Target, a MobA-like NTP transferase domain-containing protein: MDDYASHSPLVGASRGFENSSGEYTLLLPCDTPFLSAEILLLLMELCVNRDAAVPRWPNDYIEPLQAVYRTRAALAASKKALNEGRMDMRSMIGNLKRVRYVSTIVLREIDPELRTFFNVNTPADLKMAELILEKER
Starting binder, a nanobody: DVQLVESGGGVVQPGGSLRLSCVASGYPVGILAQGWYRQAPGKEREKVAHIIRGSRIRYADSAKGRFTISRDESKNTVYLQMNSLRPEDTAAYYCRAADFNTQRFYWGQGTLVTVSS

Predicted starting complex, target first:
Amino acid sequence: MDDYASHSPLVGASRGFENSSGEYTLLLPCDTPFLSAEILLLLMELCVNRDAAVPRWPNDYIEPLQAVYRTRAALAASKKALNEGRMDMRSMIGNLKRVRYVSTIVLREIDPELRTFFNVNTPADLKMAELILEKER
Amino acid sequence: DVQLVESGGGVVQPGGSLRLSCVASGYPVGILAQGWYRQAPGKEREKVAHIIRGSRIRYADSAKGRFTISRDESKNTVYLQMNSLRPEDTAAYYCRAADFNTQRFYWGQGTLVTVSS
Repeated sequence: MDDYASHSPLVGASRGFENSSGEYTLLLPCDTPFLSAEILLLLMELCVNRDAAVPRWPNDYIEPLQAVYRTRAALAASKKALNEGRMDMRSMIGNLKRVRYVSTIVLREIDPELRTFFNVNTPADLKMAELILEKER
Repeated sequence: DVQLVESGGGVVQPGGSLRLSCVASGYPVGILAQGWYRQAPGKEREKVAHIIRGSRIRYADSAKGRFTISRDESKNTVYLQMNSLRPEDTAAYYCRAADFNTQRFYWGQGTLVTVSS
């Protein structure tokens, strides 16, 4: 029987930060067949000297699972959120200091249809569960 | 802020050529995409060509084979070489830049191109 912790994107992300050896960690969603390498490279550049570079839509929706994080800051922020009983990525991001939100309007210059954010209709939680299993030891 | 200044417009006969220039000045701290748009009287502004930081050049169908976009990074200048010009190319041509670091878009004032007999 799955528990709710195994479906939490924040739990999976925290494990990913813990197991990452780089100064920055790129989170990628599963089953995104049209990922744009150009957008990912841009996000990595925009995260230099920041705690995160996170895509944001005009309606304030964010793409926290296709984003770059400073590994040590994000690990600490994720553990703080989990210790407070928070299970969502936005709570972790709220614990970061230097977050750069990257407008999807700007990202359309690279990917006019924003195909990089197209997911298969399998829930994002299933994709995160696959990431969690890949990172478990 | 970034300022864009176009030049090179003018009047030319059908079949002729013009070279447009767009110089970026001010504090251009991260211009990652630049391109050319045009707007004929009574029509919507349309993309003609754009270049993304050495990774991709794209042309509108109406420009392919006749127009060439290029960039001189040492001068912060983007060019549009327009050959085999036609009366339907008559428009105001605007330079546009996207600065991904500031996440702002900039437009030039435009340069007029007229193709007529």
Every structure, and every statement about tighter or weaker binding, came from computation and not from an experiment.

The first design combined two replacements, Arg53 to Gly and Gln103 to Asp (binder residues are counted straight along the chain). In the parent, Arg53 in CDR2 formed a salt bridge with the target's Glu45. Gln103 in CDR3 hydrogen-bonded to the backbone of target Tyr101 and Ser103 and lay against Val102 and Val106. It was this pair that was being evaluated, and the resulting binder was predicted to be far looser than the parent, which was kept. The model gave no trustworthy placement for the variant, so its contacts could not be read. Both changes replaced a side chain that had a polar link to the target, but the design could not say which mattered more.

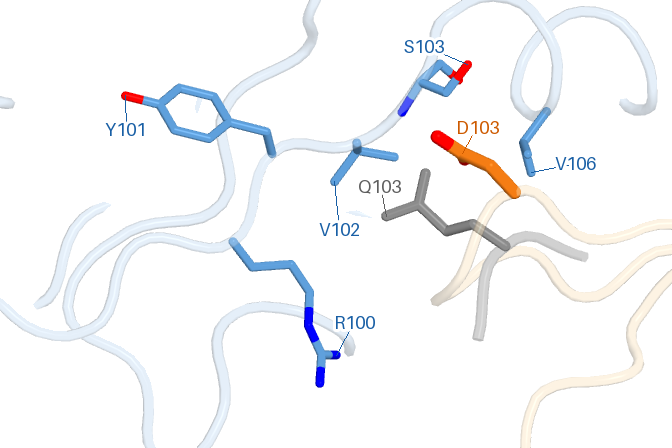
Close-up of Gln103 to Asp, laid onto the earlier design's pose, with the old side chain gray, the new one orange and target residues Arg100, Tyr101, Val102, Ser103 and Val106 blue. These views use one predicted model apiece and draw its polar contacts as dashes; the description keeps to bonds found in a majority of the models.

The next design was Asn101 to Leu, in CDR3. Asn101 hydrogen-bonded to target Arg100. In simulations of the complex, the Leu101 variant was predicted to bind more favorably than the parent, and it became the new parent. Leu101 only grazed target Leu46 and Arg100. The gain therefore did not come with an obvious new contact, though a nonpolar side chain probably suited the edge of Leu46 well enough to offset the lost hydrogen bond.

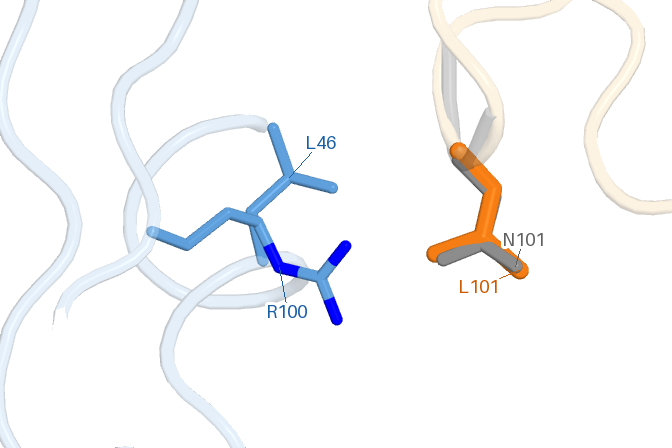
Close-up of Asn101 to Leu, with target residues Leu46 and Arg100.

Arg96 to Leu and Leu101 to Glu were then made together, both in CDR3. Arg96 held target Glu109 through a salt bridge, while Leu101 had its light contact with Leu46 and Arg100. With both replacements, the predicted hold on the target loosened greatly, and the parent stayed. The binder sat in a different pose, with Leu96 against target Met44 and Glu101 without a lasting partner. Loss of the positive charge facing Glu109 was a likely contributor, but the two changes were not separated.

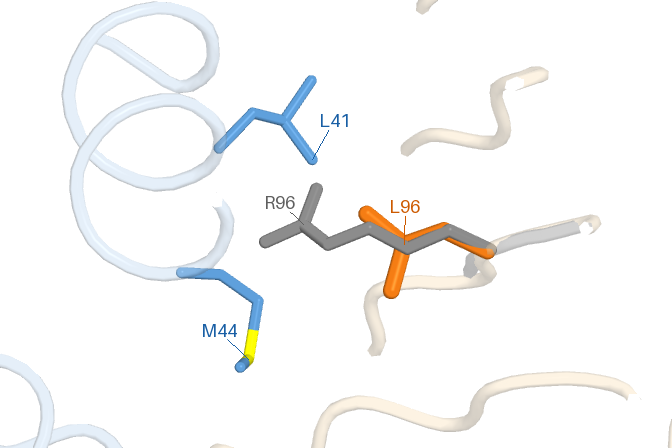
Close-up of Arg96 to Leu, with the old binder laid onto the new pose and target residues Leu41 and Met44 shown.

The next design paired Leu32 to Phe, in CDR1, with Arg56 to Lys, in CDR2. Leu32 had no steady contact with the target; Arg56 lay against target Glu38 and formed a salt bridge with it. Leu32 to Phe plus Arg56 to Lys: about the same predicted binding, so the parent was not replaced. Phe32 also found no steady partner, and Lys56 made only slight contact with Glu38. Lysine kept the positive charge, which may be why the weaker contact cost so little.

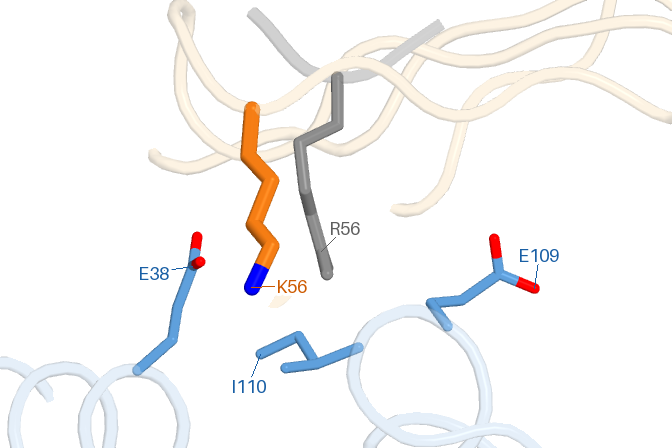
Close-up of Arg56 to Lys, with target residues Glu38, Glu109 and Ile110.

Gln103 to Leu was tried alone. Gln103 still hydrogen-bonded to the backbone of target Tyr101 and Ser103 and rested on Val102 and Val106. For predicted binding to the target, the replacement was strongly detrimental, and the parent was retained. No reliable pose emerged. Leucine can cover valines but its side chain cannot hydrogen-bond, so the lost link to the target's backbone was the probable reason.

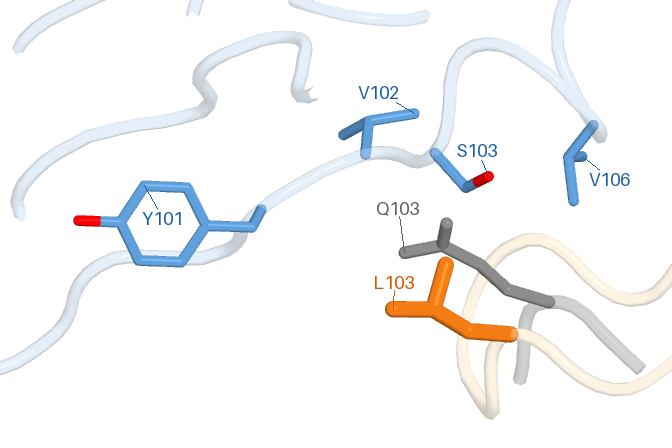
Close-up of Gln103 to Leu, with target residues Tyr101, Val102, Ser103 and Val106.

Phe100 to Tyr came next, in the middle of CDR3. Phe100 packed against target Leu42 and Val106. In silico, the variant's predicted affinity declined relative to the parent, which remained in place. Tyr100 touched Leu42 and Leu46 and gained a hydrogen bond to Glu45, while the binder's Ala33 moved against Glu109. Contact with Val106 was gone. The added hydroxyl probably fitted poorly among these nonpolar side chains, even with a hydrogen bond in return.

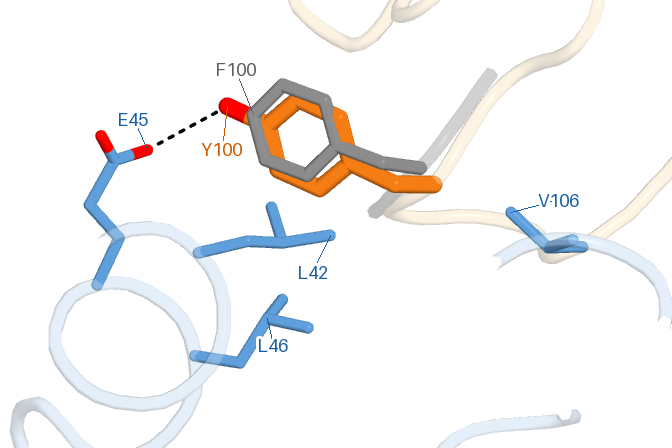
Close-up of Phe100 to Tyr, with target residues Leu42, Glu45, Leu46 and Val106.

Leu32 to Trp and Gln103 to Glu were combined in the following design. Leu32 had no steady contact, and Gln103 kept its backbone hydrogen bonds to Tyr101 and Ser103 and its contacts with Val102 and Val106. It was this double variant that was under evaluation, and it was predicted to be a far looser binder than the parent, which was kept. The model was unsure where the binder sat. Glutamate is close to glutamine in size but carries a negative charge and lacks the amide, a plausible source of trouble, although tryptophan may have contributed.

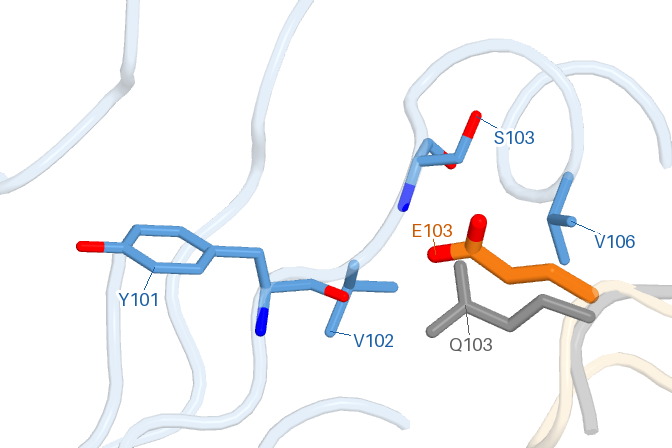
Close-up of Gln103 to Glu, laid onto the earlier design's pose, with target residues Tyr101, Val102, Ser103 and Val106.

Gln103 to Asp was now made by itself, against the same glutamine contacts. In simulations of the complex, the Asp103 variant was predicted to bind far less favorably than the parent, which was not changed. Asp103 kept a hydrogen bond to Ser103, but the pose shifted. Arg56 lost its salt bridge with Glu38 and Phe100 its contact with Leu42; Leu32 reached Leu42, Arg56 lay on Leu41, and Lys47 hydrogen-bonded to the backbone of Glu109. The shorter, charged side chain probably could not replace glutamine's paired backbone contacts.

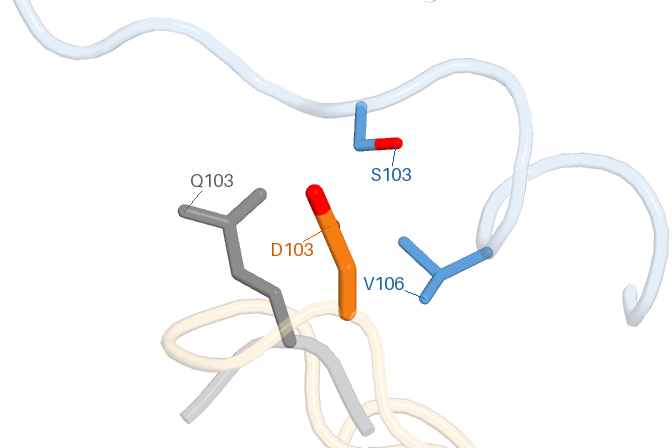
Close-up of Gln103 to Asp, with the old binder laid onto the new pose and target residues Ser103 and Val106 shown.

The next design joined Thr102 to Glu and Phe105 to Leu, both in CDR3. Thr102 had no steady contact; Phe105 packed on target Ile105, Val106 and Glu109. With the two replacements, the predicted hold on the target tightened, and they were carried into a new parent. Leu105 touched the same three residues, and Glu102 touched nothing steadily. The pose shifted: Leu32 reached Leu42, Tyr37 hydrogen-bonded to Glu109, and Lys47 did so to that residue's backbone. Arg56 lost its salt bridge with Glu38, and Gln103 its contact with Val106. The smaller nonpolar leucine evidently kept the contacts of the larger ring, but the gain could not be assigned to either change.

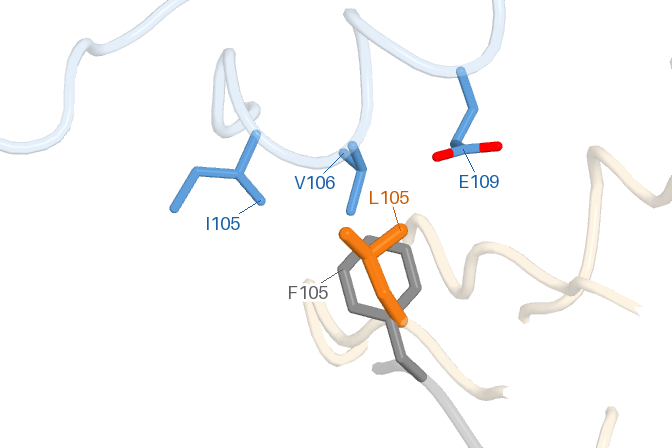
Close-up of Phe105 to Leu, with target residues Ile105, Val106 and Glu109.

Ala98 to Ser and Phe100 to Gly followed, again in CDR3. Ala98 lay against target Glu109, and Phe100 now covered Leu42, Leu46, Val106, Leu107 and Ile110. Ala98 to Ser with Phe100 to Gly: a much worse binder by prediction, so the parent stood. Ser98 moved onto Ile105 and Val106, while Gly100 only brushed Ser103 and Val106. The pose shifted, and Lys47 formed a salt bridge with Glu109. Glycine has no side chain to fill the nonpolar patch, the likeliest reason, though serine's share was not isolated.

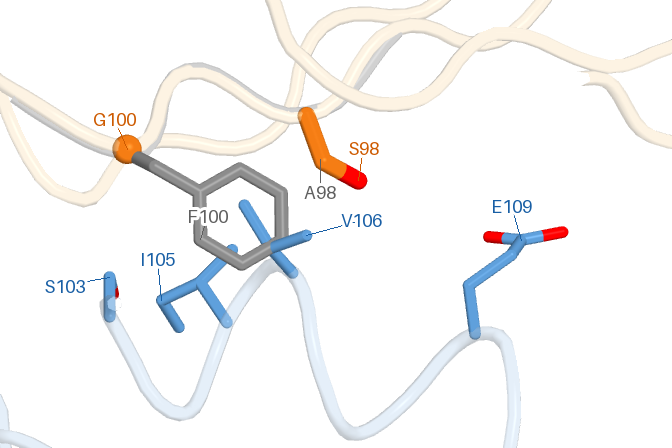
Close-up of Phe100 to Gly and Ala98 to Ser, with the old binder laid onto the new pose and target residues Ser103, Ile105, Val106 and Glu109 shown.

Gln103 to Asp was tested again on this parent, where Gln103 touched target Val102 and Ser103 and hydrogen-bonded to the backbone of Ser103. For predicted binding, the replacement was detrimental, and the parent was kept. Asp103 retained only its contact with Ser103. Arg56 gained a salt bridge with Glu45, but this evidently did not compensate. The missing backbone hydrogen bond was again the likely cost.

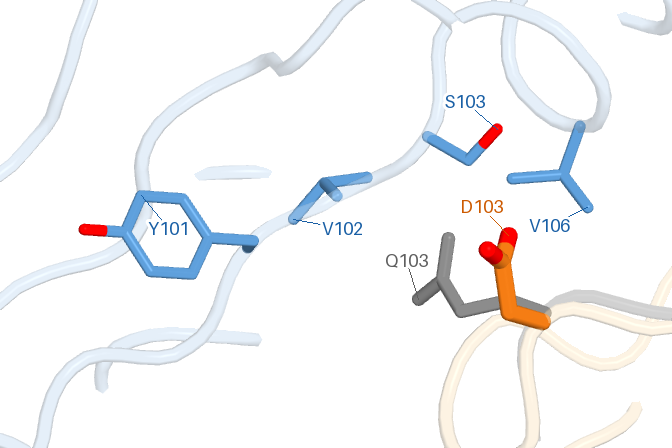
Close-up of Gln103 to Asp, with target residues Tyr101, Val102, Ser103 and Val106.

Phe100 to Tyr was also repeated, with Phe100 in its broad contact with Leu42, Leu46, Val106, Leu107 and Ile110. In silico, the variant's predicted affinity fell far below that of the parent, which was left unchanged. Tyr100 kept Leu46 and touched Arg100, but lost the other four. Arg56 gained a salt bridge with Glu45, while Arg53 no longer packed against that residue. The more polar ring probably suited this nonpolar patch less well.

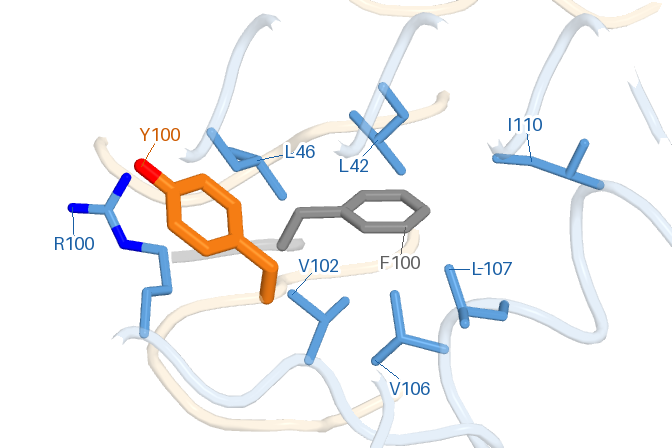
Close-up of Phe100 to Tyr, with target residues Leu42, Leu46, Arg100, Val102, Val106, Leu107 and Ile110.

Arg53 to Leu was evaluated next, in CDR2. Arg53 rested on target Leu42 and Glu45 and formed a salt bridge with Glu45. The resulting binder was predicted to be tighter than the parent and took its place. Leu53 lay against Leu41, Leu42 and Glu45. Arg56 regained its salt bridge with Glu38, and Leu32 reached Leu46, while Leu105 kept less of its contact. Nonpolar contact with the two leucines probably outweighed the lost salt bridge.

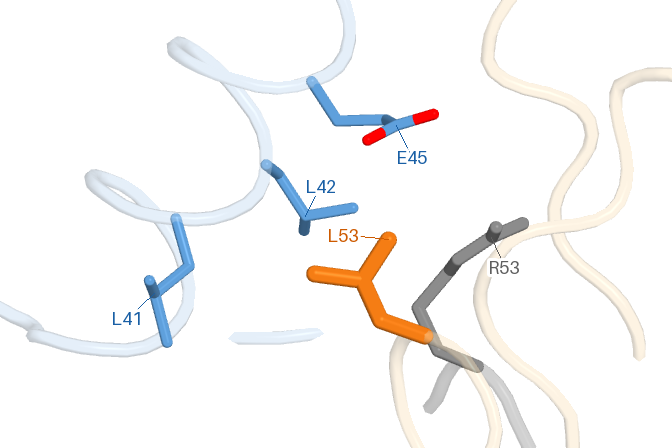
Close-up of Arg53 to Leu, with target residues Leu41, Leu42 and Glu45.

Phe100 to Tyr and Gln103 to Asp were then combined. Phe100 covered the same five nonpolar residues, and Gln103 hydrogen-bonded to the backbone of Tyr101 and Ser103 while touching Val102 and Ser103. In simulations of the complex, the double variant was predicted to bind far less favorably than the parent, which was retained. Tyr100 moved to Leu46 and Arg100, with a hydrogen bond to the latter, and Asp103 kept only Ser103. The new polar contacts probably did not repay the lost nonpolar ones, but the design did not divide the blame.

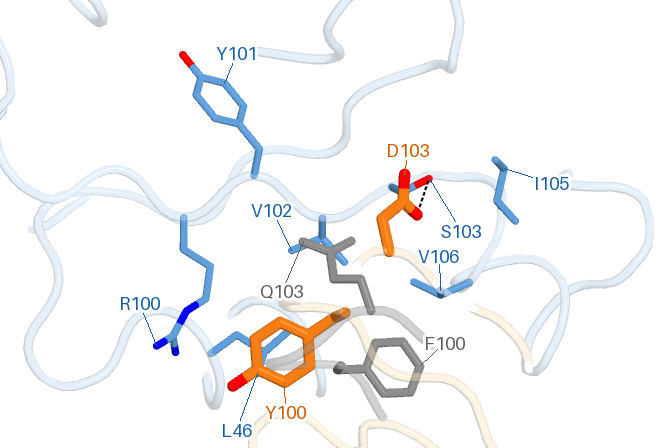
Close-up of Phe100 to Tyr and Gln103 to Asp, with target residues Leu46, Arg100, Tyr101, Val102, Ser103, Ile105 and Val106.

Gln103 to Asp was made alone on this same parent, with the same glutamine contacts at stake. With the replacement, the predicted hold on the target loosened, and the parent stayed. Asp103 touched Ser103 but lost both backbone hydrogen bonds and Val102, which probably explains the decline.

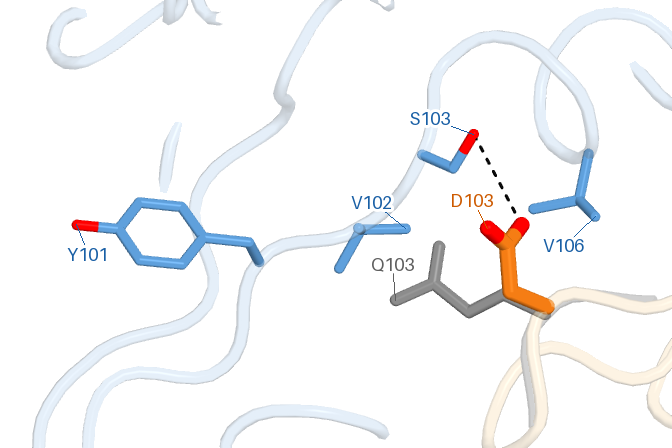
Close-up of Gln103 to Asp, with target residues Tyr101, Val102, Ser103 and Val106.

The best design overall was therefore the parent carrying Arg53 to Leu, Asn101 to Leu, Thr102 to Glu and Phe105 to Leu, predicted to bind far better than the starting nanobody: DVQLVESGGGVVQPGGSLRLSCVASGYPVGILAQGWYRQAPGKEREKVAHIILGSRIRYADSAKGRFTISRDESKNTVYLQMNSLRPEDTAAYYCRAADFLEQRLYWGQGTLVTVSS

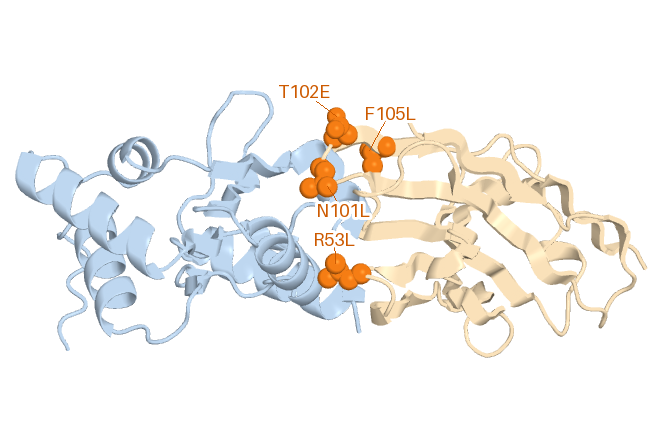
The whole final complex, with the target pale blue, the binder pale orange and the side chains that differ from the start shown as orange spheres.

The predictions favor a binder that covers the target's nonpolar patch of Leu41, Leu42, Leu46, Val106, Leu107 and Ile110 while answering the acidic residues around it. Position 100 carried much of this and favored phenylalanine: tyrosine lost predicted binding each time it was tried alone, and glycine did badly alongside another change. Position 53 favored leucine over arginine, and position 101 leucine over asparagine. Leucine at 105 was accepted, though its benefit was never separated from that of Glu102. Position 103 favored glutamine, whose side chain reached the target's backbone at Tyr101 and Ser103; aspartate and leucine each lost predicted binding alone, and glutamate did so alongside tryptophan at 32. Positive charge suited Glu38 and Glu109, through Arg56 and Arg58 for the first and Arg96 for the second, but lysine at 56 made little difference, and the case for Arg96 rests on a paired change. The things to avoid are polar groups or missing bulk at 100, and a charged or purely nonpolar side chain at 103.